# Minibinder design against a Halomonas DUF2170 protein

The target was a DUF2170 domain-containing protein from Halomonas.

Target sequence: MNTQTRLEAVKYSVEQSELTWPSADITLDQDNDSLVFTLKDYGDLPVTLTHCEQEWLVMTEVAPTSAVENINAFNDALLRLGMTLPLVSVGIHTLGDEDYYVVYGQLFADCKLEAISAEVEACAQAALEIADLIG

Starting binder sequence: MSEEISRRISAVMEAFNSGKISEREAKRRFLSALRELARELRKNGASFVEILSDLTYLVGQFRLKSRNYGAAFSALREALMEVLKEAR

Here is the predicted structure of the unmutated complex.
């Protein structure tokens, strides 16, 4: 089953499972092979779901690293903060021409739909928390 | 002071896990302990990033203990985030 077919199946399953998911607009981004959850209760924060071979990757952008004045000290602190974050990790990823702090999580490819739902919400919660620390 | 705060947090987690106090009371006590540490660090000249690093290191030690998963750790983490937001 290819990535697009798997993403469409998840989108369909989420749309049929209205009682167990965070409130979101869900769109298929064919250009990036991703499903985008725009989370209404999290300030319309976009969280992406991508299929990478043996896993689902759930990810959201937090802020450009240029928003932080003392990046080395802040990065050390963020790595420590990562040990307190349920279900997710913090990273730096290049998006276009900038480095961004991201929150992400990885799930085994055959995980239950509920695991994807929990990961999406955990990414959003952590992203907002870290954004508050950046200011 | 960090060791004293760590012992207080341990005692609160034990009290909560044994049912002696509510989650709300546990969070209140976590907030009190972490605020005290944040104030001491600031008094000693720590920057926000140093406060962030020291508090998260301390809290992170509790995640890997056998009773760190669940409502007790969730309350501790919520308290951490509240104190860090105040300290910024």
């Amino acid at each position: 089953m290819n990535t697009q077919t798997r993403l469409e199946a998840v989108k369909y399953s989420v749309e049929q499972s209205e009682l167990t998911w965070p409130s979101a607009d869900i769109t298929l981004d064919q250009d990036n092979d991703s499903l985008v959850f725009t989370l209404k209760d999290y300030g319309d924060l976009p969280v992406t779901l991508t299929h990478c071979e043996q896993e689902w990757l759930v990810m959201t952008e937090v802020a450009p690293t240029s928003a932080v004045e003392n990046i080395n000290a802040f990065n050390d602190a963020l790595l420590r903060l990562g040990m307190t974050l349920p279900l997710v990790s913090v990273g730096i990823h290049t998006l276009g021409d900038e480095d961004y702090y991201v929150v992400y999580g990885q799930l085994f490819a055959d995980c239950k739909l509920e695991a994807i739902s929990a990961e999406v919400e955990a990414c959003a919660q952590a992203a907002l928390e870290i954004a508050d620390l950046i200011g | 002071m960090s060791e004293e705060i760590s012992r207080r947090i341990s005692a609160v987690m034990e009290a909560f896990n044994s049912g002696k106090i509510s989650e709300r009371e546990a969070k209140r006590r976590f907030l009190s302990a972490l605020r005290e540490l944040a104030r001491e660090l600031r008094k000693n000249g720590a920057s926000f990033v140093e406060i962030l690093s020291d508090l998260t290191y301390l809290v992170g030690q509790f995640r890997l203990k056998s009773r760190n998963y669940g409502a007790a750790f969730s309350a501790l983490r919520e308290a951490l985030m509240e104190v860090l937001k105040e300290a910024r």

Every structure and every verdict on binding below came from computation, and none was measured in an experiment.

1. The binder replacements Phe73Thr and Met81Tyr together gave a candidate that was less likely to bind, by the model, than the starting design. Both lay in helix 4. Phe73 had rested against target Thr84, whereas the smaller threonine found no lasting partner. Met81 had touched target Glu129 and Leu133, and tyrosine kept only Glu129. Either loss of packing could have been responsible, and the starting design remained the baseline.

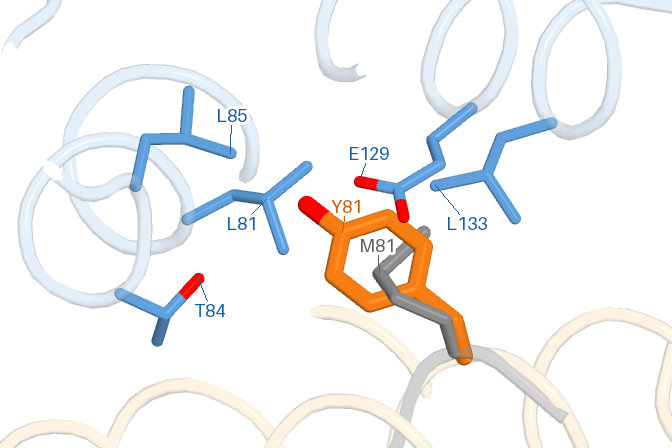
Met81Tyr near target Glu129 and Leu133, with the old side chain in gray, the new one in orange and target residues in blue. These views use one predicted model apiece and draw its polar contacts as dashes; some don't hold up in repeat predictions, and the text doesn't count them.

2. With Thr56Leu in helix 3 and Arg77Lys in helix 4, the predicted likelihood of binding stayed about the same. Leucine kept threonine's contact with target Leu81 but exchanged Arg80 for Ala77. Lysine preserved the salt bridge to target Glu129, lost Pro86 and added hydrogen bonds to Thr84. Target Leu133 also changed partners, from binder Phe48 to Leu52. These rearrangements brought no net gain, and neither replacement was kept.

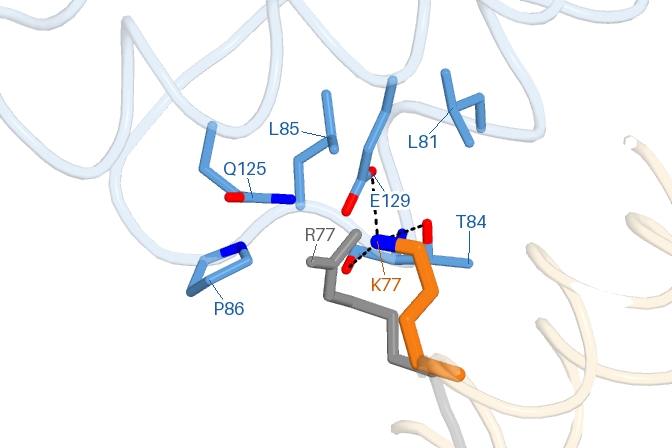
Arg77Lys with target Leu81, Thr84, Pro86 and Glu129.

3. Arg77Lys alone was about as likely to bind as the baseline, by the model. Lysine again packed against target Thr84 and paired with Glu129, giving up Pro86 while gaining a hydrogen bond to the Thr84 backbone. Either long, positively charged side chain therefore seemed to suit this site. Arg77 stayed.

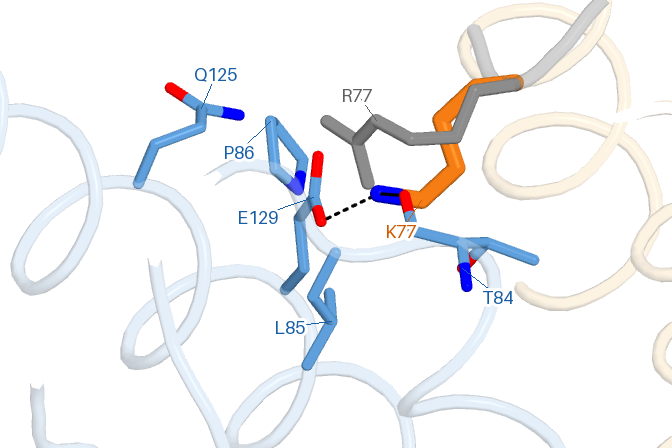
Arg77Lys beside target Thr84, Pro86 and Glu129.

4. Leu52Tyr, in helix 3, made binding less likely in the model. Leucine had sat against target Phe74 and Ala77, a nonpolar patch. The candidate could not be placed reliably on the target, so tyrosine's contacts were unknown. One possible cost was burying its hydroxyl without a hydrogen-bond partner. The replacement was dropped.

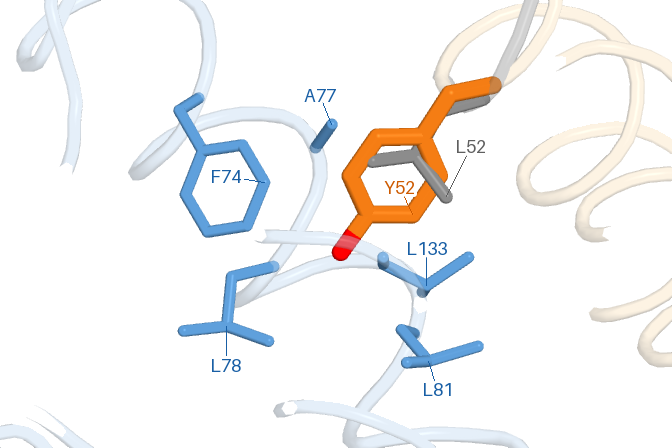
Leu52Tyr among target Phe74, Ala77, Leu78, Leu81 and Leu133.

5. The candidate carrying Thr56Trp and Arg88Asp was far less likely to bind, according to the model. Thr56 had packed against target Arg80 and Leu81, while Arg88, in the binder's terminal loop, had touched target Leu133 and hydrogen-bonded to the Asp132 backbone. No dependable arrangement of the complex emerged afterward. Tryptophan may have been too bulky, or aspartate may have been repelled by target Asp132, but the effects could not be separated. The baseline was unchanged.

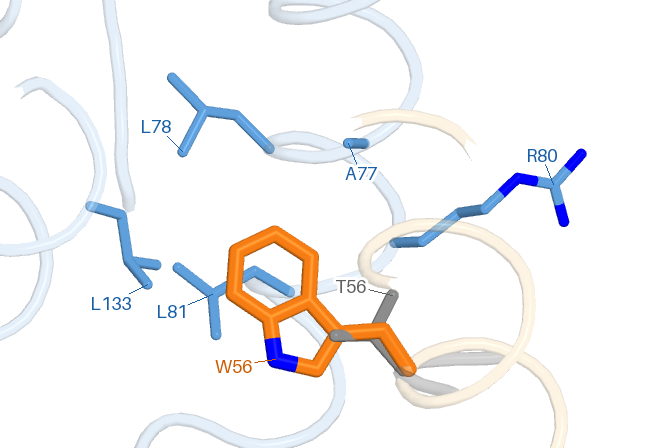
Thr56Trp with target Ala77, Arg80 and Leu81.

6. Pairing Phe48Leu with Ser53Ala, both in helix 3, lowered the modelled likelihood of binding. The Phe48 ring had packed against target Leu133, which the smaller leucine only grazed. Ser53 had brushed target Asp76, Ala77 and Arg80, and alanine kept faint contact with the latter two. Reduced cover of Leu133 was a plausible cause, although removing the serine hydroxyl might also have mattered. Both were discarded.

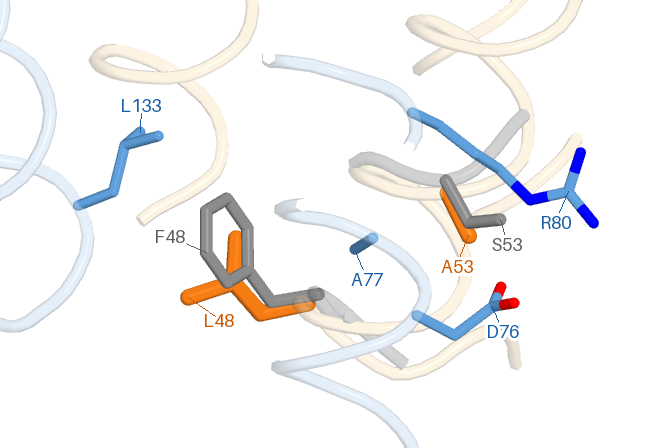
Ser53Ala and Phe48Leu with target Asp76, Ala77, Arg80 and Leu133.

7. By the model, Leu52Gln left the design less likely to bind. Leucine had contacted target Phe74 and Ala77, but with glutamine the binder's position was too uncertain to assign contacts. As with tyrosine, the result suggested that a polar group was poorly tolerated in this hydrophobic patch. The baseline kept leucine.

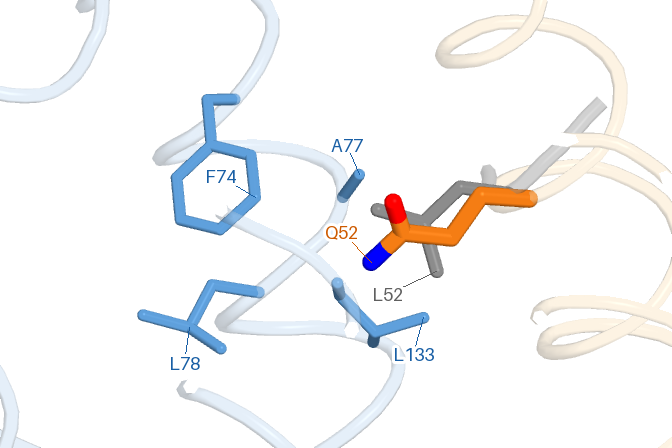
Leu52Gln near target Phe74, Ala77, Leu78 and Leu133.

8. Thr56Trp combined with Val59Ser made predicted binding far less likely. In baseline helix 3, Thr56 had lain against target Arg80 and Leu81, and Val59 had just reached target Thr84. The candidate had no trustworthy placement. A second large drop involving Trp56 pointed toward crowding against the target helix, though tryptophan was never tested alone. Neither replacement was carried forward.

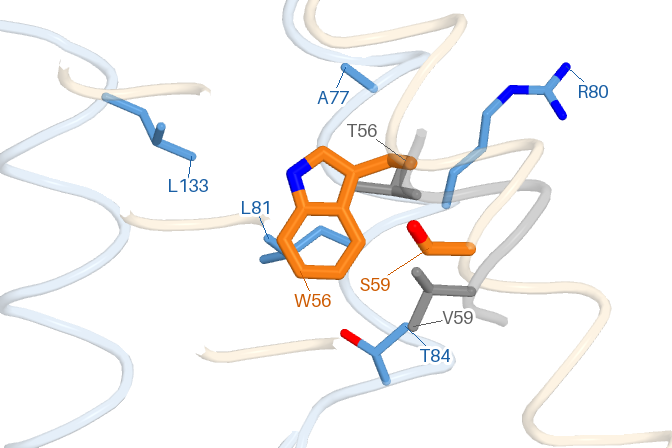
Thr56Trp and Val59Ser with target Arg80, Leu81 and Thr84.

9. The model judged the Arg77Thr candidate less likely to bind. Threonine still touched target Thr84 but lost arginine's packing against Pro86 and its salt bridge to Glu129. A new contact between binder Arg63 and target Met83 did not compensate. Since lysine had also lost Pro86 at no evident cost, the charge pair was probably the more important feature. Arg77 was retained.

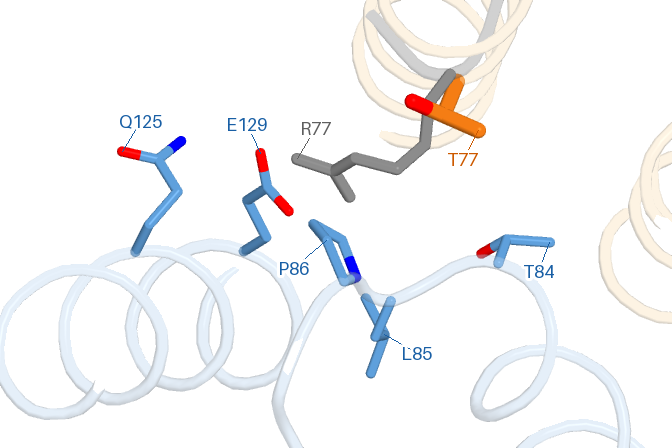
Arg77Thr beside target Thr84, Pro86 and Glu129.

10. Leu52Phe together with Ala75Val was more likely to bind, by the model. Phenylalanine kept leucine's contacts with target Phe74 and Ala77 and extended to Leu78, Leu81 and Leu133. Binder position 75, in helix 4, had no persistent target contact before or after. The gain thus probably came from a larger nonpolar ring filling the space between target helices, although no candidate isolated it. Tyrosine differs from phenylalanine only by a hydroxyl, which strengthened the case against polarity here. This candidate became the baseline, with both replacements.

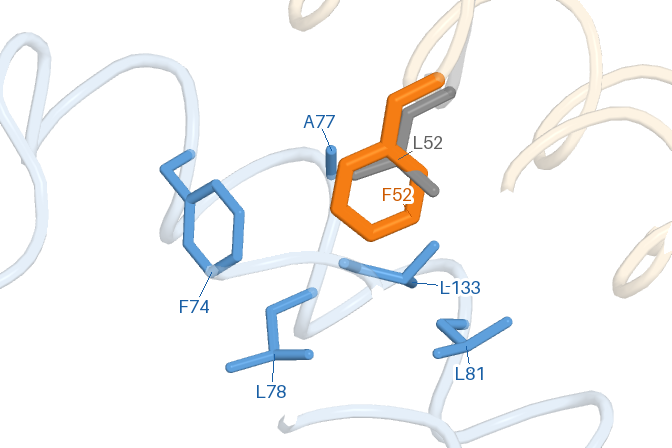
Leu52Phe among target Phe74, Ala77, Leu78, Leu81 and Leu133.

11. Tyr57Met and Arg88Val left the computed likelihood of binding roughly level with the new baseline. In helix 3, methionine packed against target Arg80 as tyrosine had. Valine maintained contact with target Leu133 but lost the hydrogen bonds that Arg88 made, in this baseline, to the backbone of Leu133 and Ile134. Such bonds at a presumably mobile chain end may have contributed little. Neither replacement was adopted.

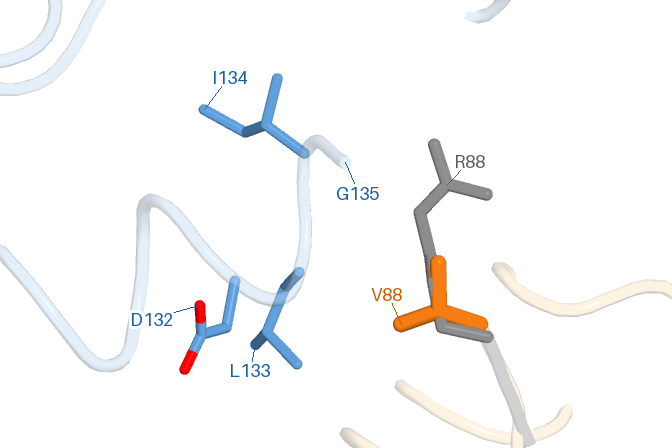
Arg88Val with target Asp132, Leu133, Ile134 and Gly135.

12. After Phe73Glu and Leu80Ile, both in helix 4, binding was far less likely in the model. Phenylalanine's packing against target Thr84 gave way to glancing contacts between glutamate and target Met83 and Thr84. Isoleucine lost the light touch that binder Leu80 had on target Leu81. Elsewhere, binder Val59 gained packing with target Thr84, and binder Arg77 lost target Pro86. Exchanging an aromatic ring for a charge that is costly to bury may have hurt, as may the beta-branched isoleucine within a helix. The baseline stood.

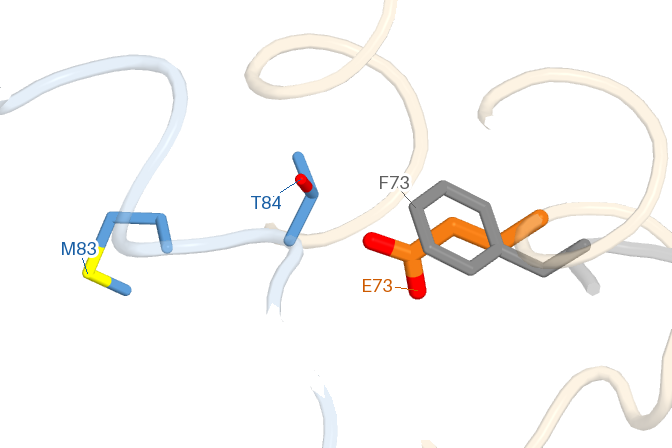
Phe73Glu near target Met83 and Thr84.

13. On its own, Phe73Lys reduced the predicted likelihood of binding. Lysine made no stable target contact where the ring had met Thr84. Binder Arg63 and Met81 gained packing with target Met83 and Leu81, respectively, while binder Tyr57 lost target Arg80. Threonine, glutamate and lysine had all failed to reproduce the ring's packing, suggesting a need for nonpolar bulk at this position. Phe73 stayed.

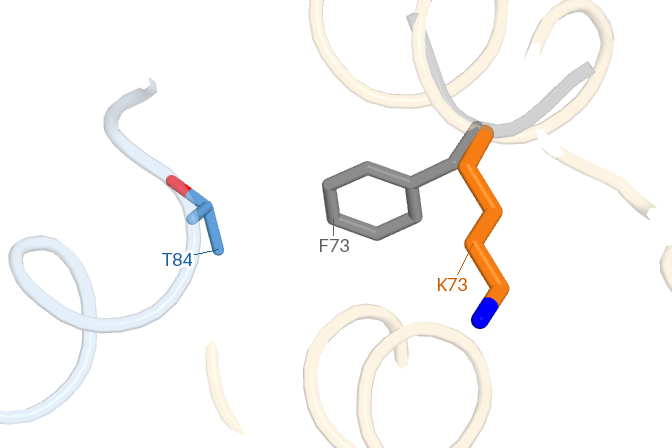
Phe73Lys beside target Thr84.

14. Thr56Ser produced a candidate that was far more likely to bind, by the model. Serine touched the same target residues as threonine, Arg80 and Leu81, and the differences appeared elsewhere along helix 3. Binder Ser53 gained a hydrogen bond to target Asp76, binder Val59 packed against target Thr84, and binder Arg63 recovered the starting design's hydrogen bond to the target Leu85 backbone. Removing a methyl group may have let the helix seat better. That reading fitted the tryptophan candidates, but leucine had been tolerated, so shape probably mattered as well as size. Ser56 joined the baseline.

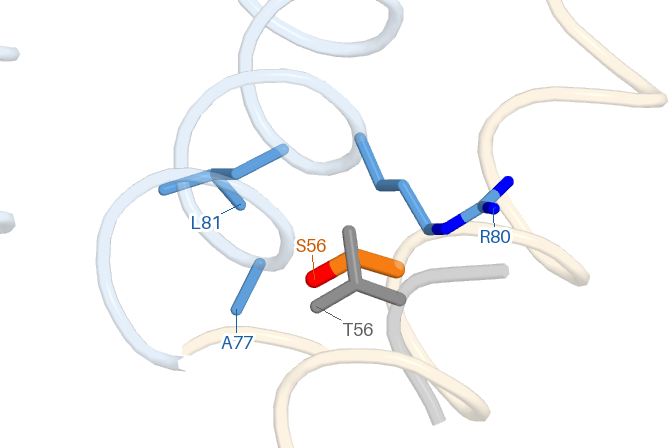
Thr56Ser with target Ala77, Arg80 and Leu81.

15. With Phe52Asn and Gly60Ala in helix 3, the modelled likelihood of binding fell sharply. Asparagine retained only target Ala77, losing the ring's contacts with Phe74, Leu78, Leu81 and Leu133. Alanine packed against target Met83, where glycine had merely skimmed Met83 and Thr84. Emptying the hydrophobic patch was the likelier cause, given the other polar replacements at position 52, though the added methyl at position 60 could have contributed. Both were set aside.

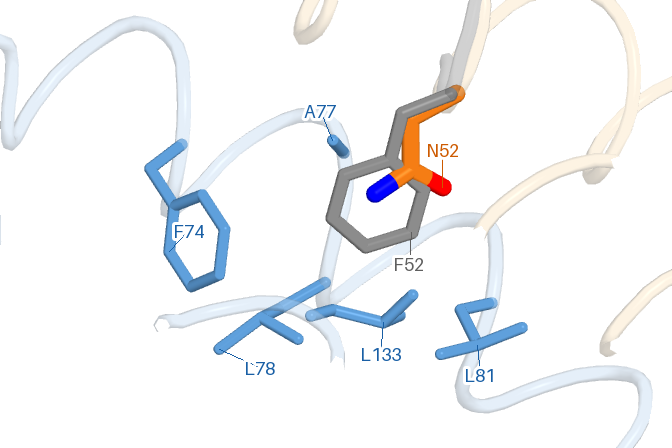
Phe52Asn among target Phe74, Ala77, Leu78, Leu81 and Leu133.

16. Arg88Lys made the design neither clearly more nor clearly less likely to bind in the model. Lysine lost the hydrogen bond to the target Asp132 backbone, kept Leu133 and added Ile134, while binder Leu64 gained contact with target Met83. The terminal hydrogen bond again appeared dispensable. The baseline kept arginine.

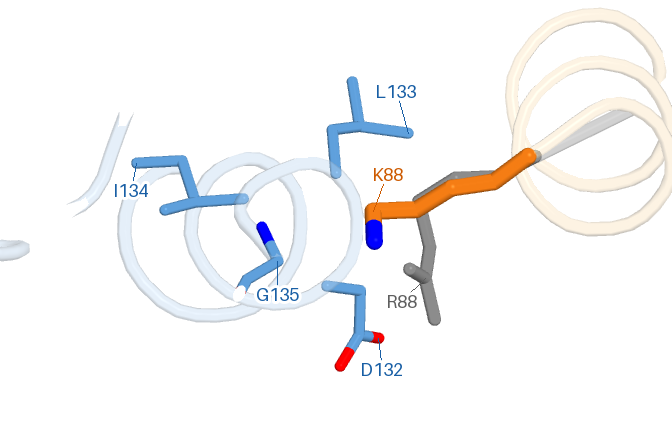
Arg88Lys with target Asp132, Leu133, Ile134 and Gly135.

17. Predicted binding was about equally likely with Lys85Arg, in helix 4. Arginine still packed against target Asp132 but did not form lysine's salt bridge to it. That pairing may have been worth little, perhaps because water screened it, although the contacts alone did not settle this. The replacement was not kept.

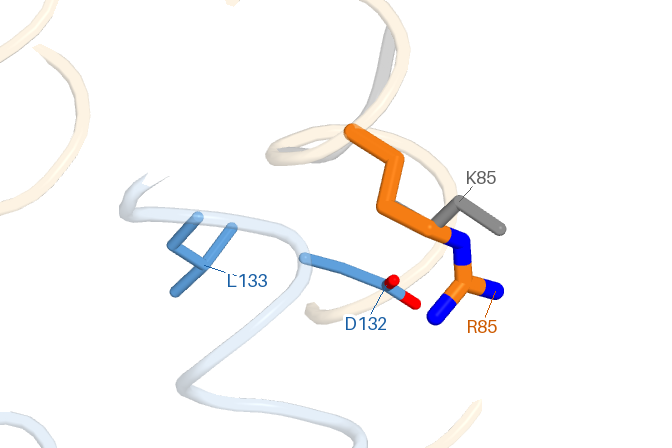
Lys85Arg near target Asp132 and Leu133.

The best design overall was candidate 14, which carried Leu52Phe, Thr56Ser and Ala75Val. By the model, it was far more likely to bind than the starting design, and its interface was predicted with confidence.

Final binder sequence: MSEEISRRISAVMEAFNSGKISEREAKRRFLSALRELARELRKNGASFVEIFSDLSYLVGQFRLKSRNYGAAFSVLREALMEVLKEAR

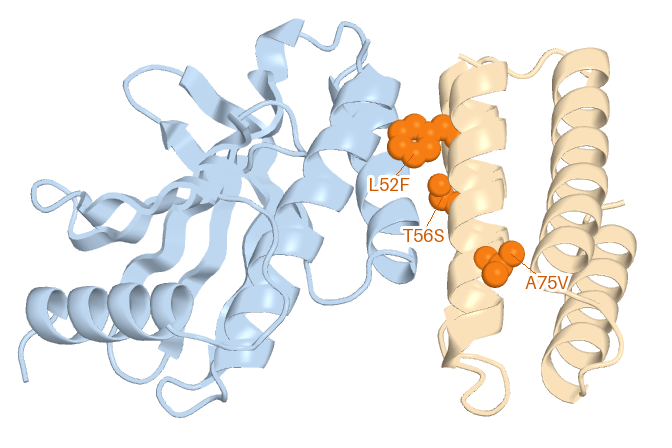
The whole final complex, with the target in pale blue, the binder in pale orange and side chains that differ from the start as orange spheres.

Against this target, the predictions favored a largely hydrophobic interface carried by binder helices 3 and 4. Position 52 did best with a large, wholly nonpolar side chain, phenylalanine, which reached target Phe74, Ala77, Leu78, Leu81 and Leu133. Binder Phe48, Met81 and Leu84 added cover for target Leu133, and binder Val49 met target Ala73 and Phe74, although Val49 and Leu84 were never varied. A small serine was preferred at position 56, opposite target Arg80 and Leu81, and phenylalanine at position 73, against target Thr84.

Among polar contacts, the predictions favored a long, positive side chain at binder position 77, either arginine or lysine, to pair with target Glu129. The best design also had hydrogen bonds from binder Ser53 to target Asp76 and from binder Arg63 to the backbone of target Met83 and Leu85, whose separate value was untested. Binder positions 57, 85 and 88 tolerated methionine, arginine, and valine or lysine, respectively. The changes to avoid, by the model, were polar groups at position 52, polar or charged side chains at 73 and a short, neutral residue at 77. On the weaker evidence of paired replacements, tryptophan at 56 and reduced packing around target Leu133 were also disfavored.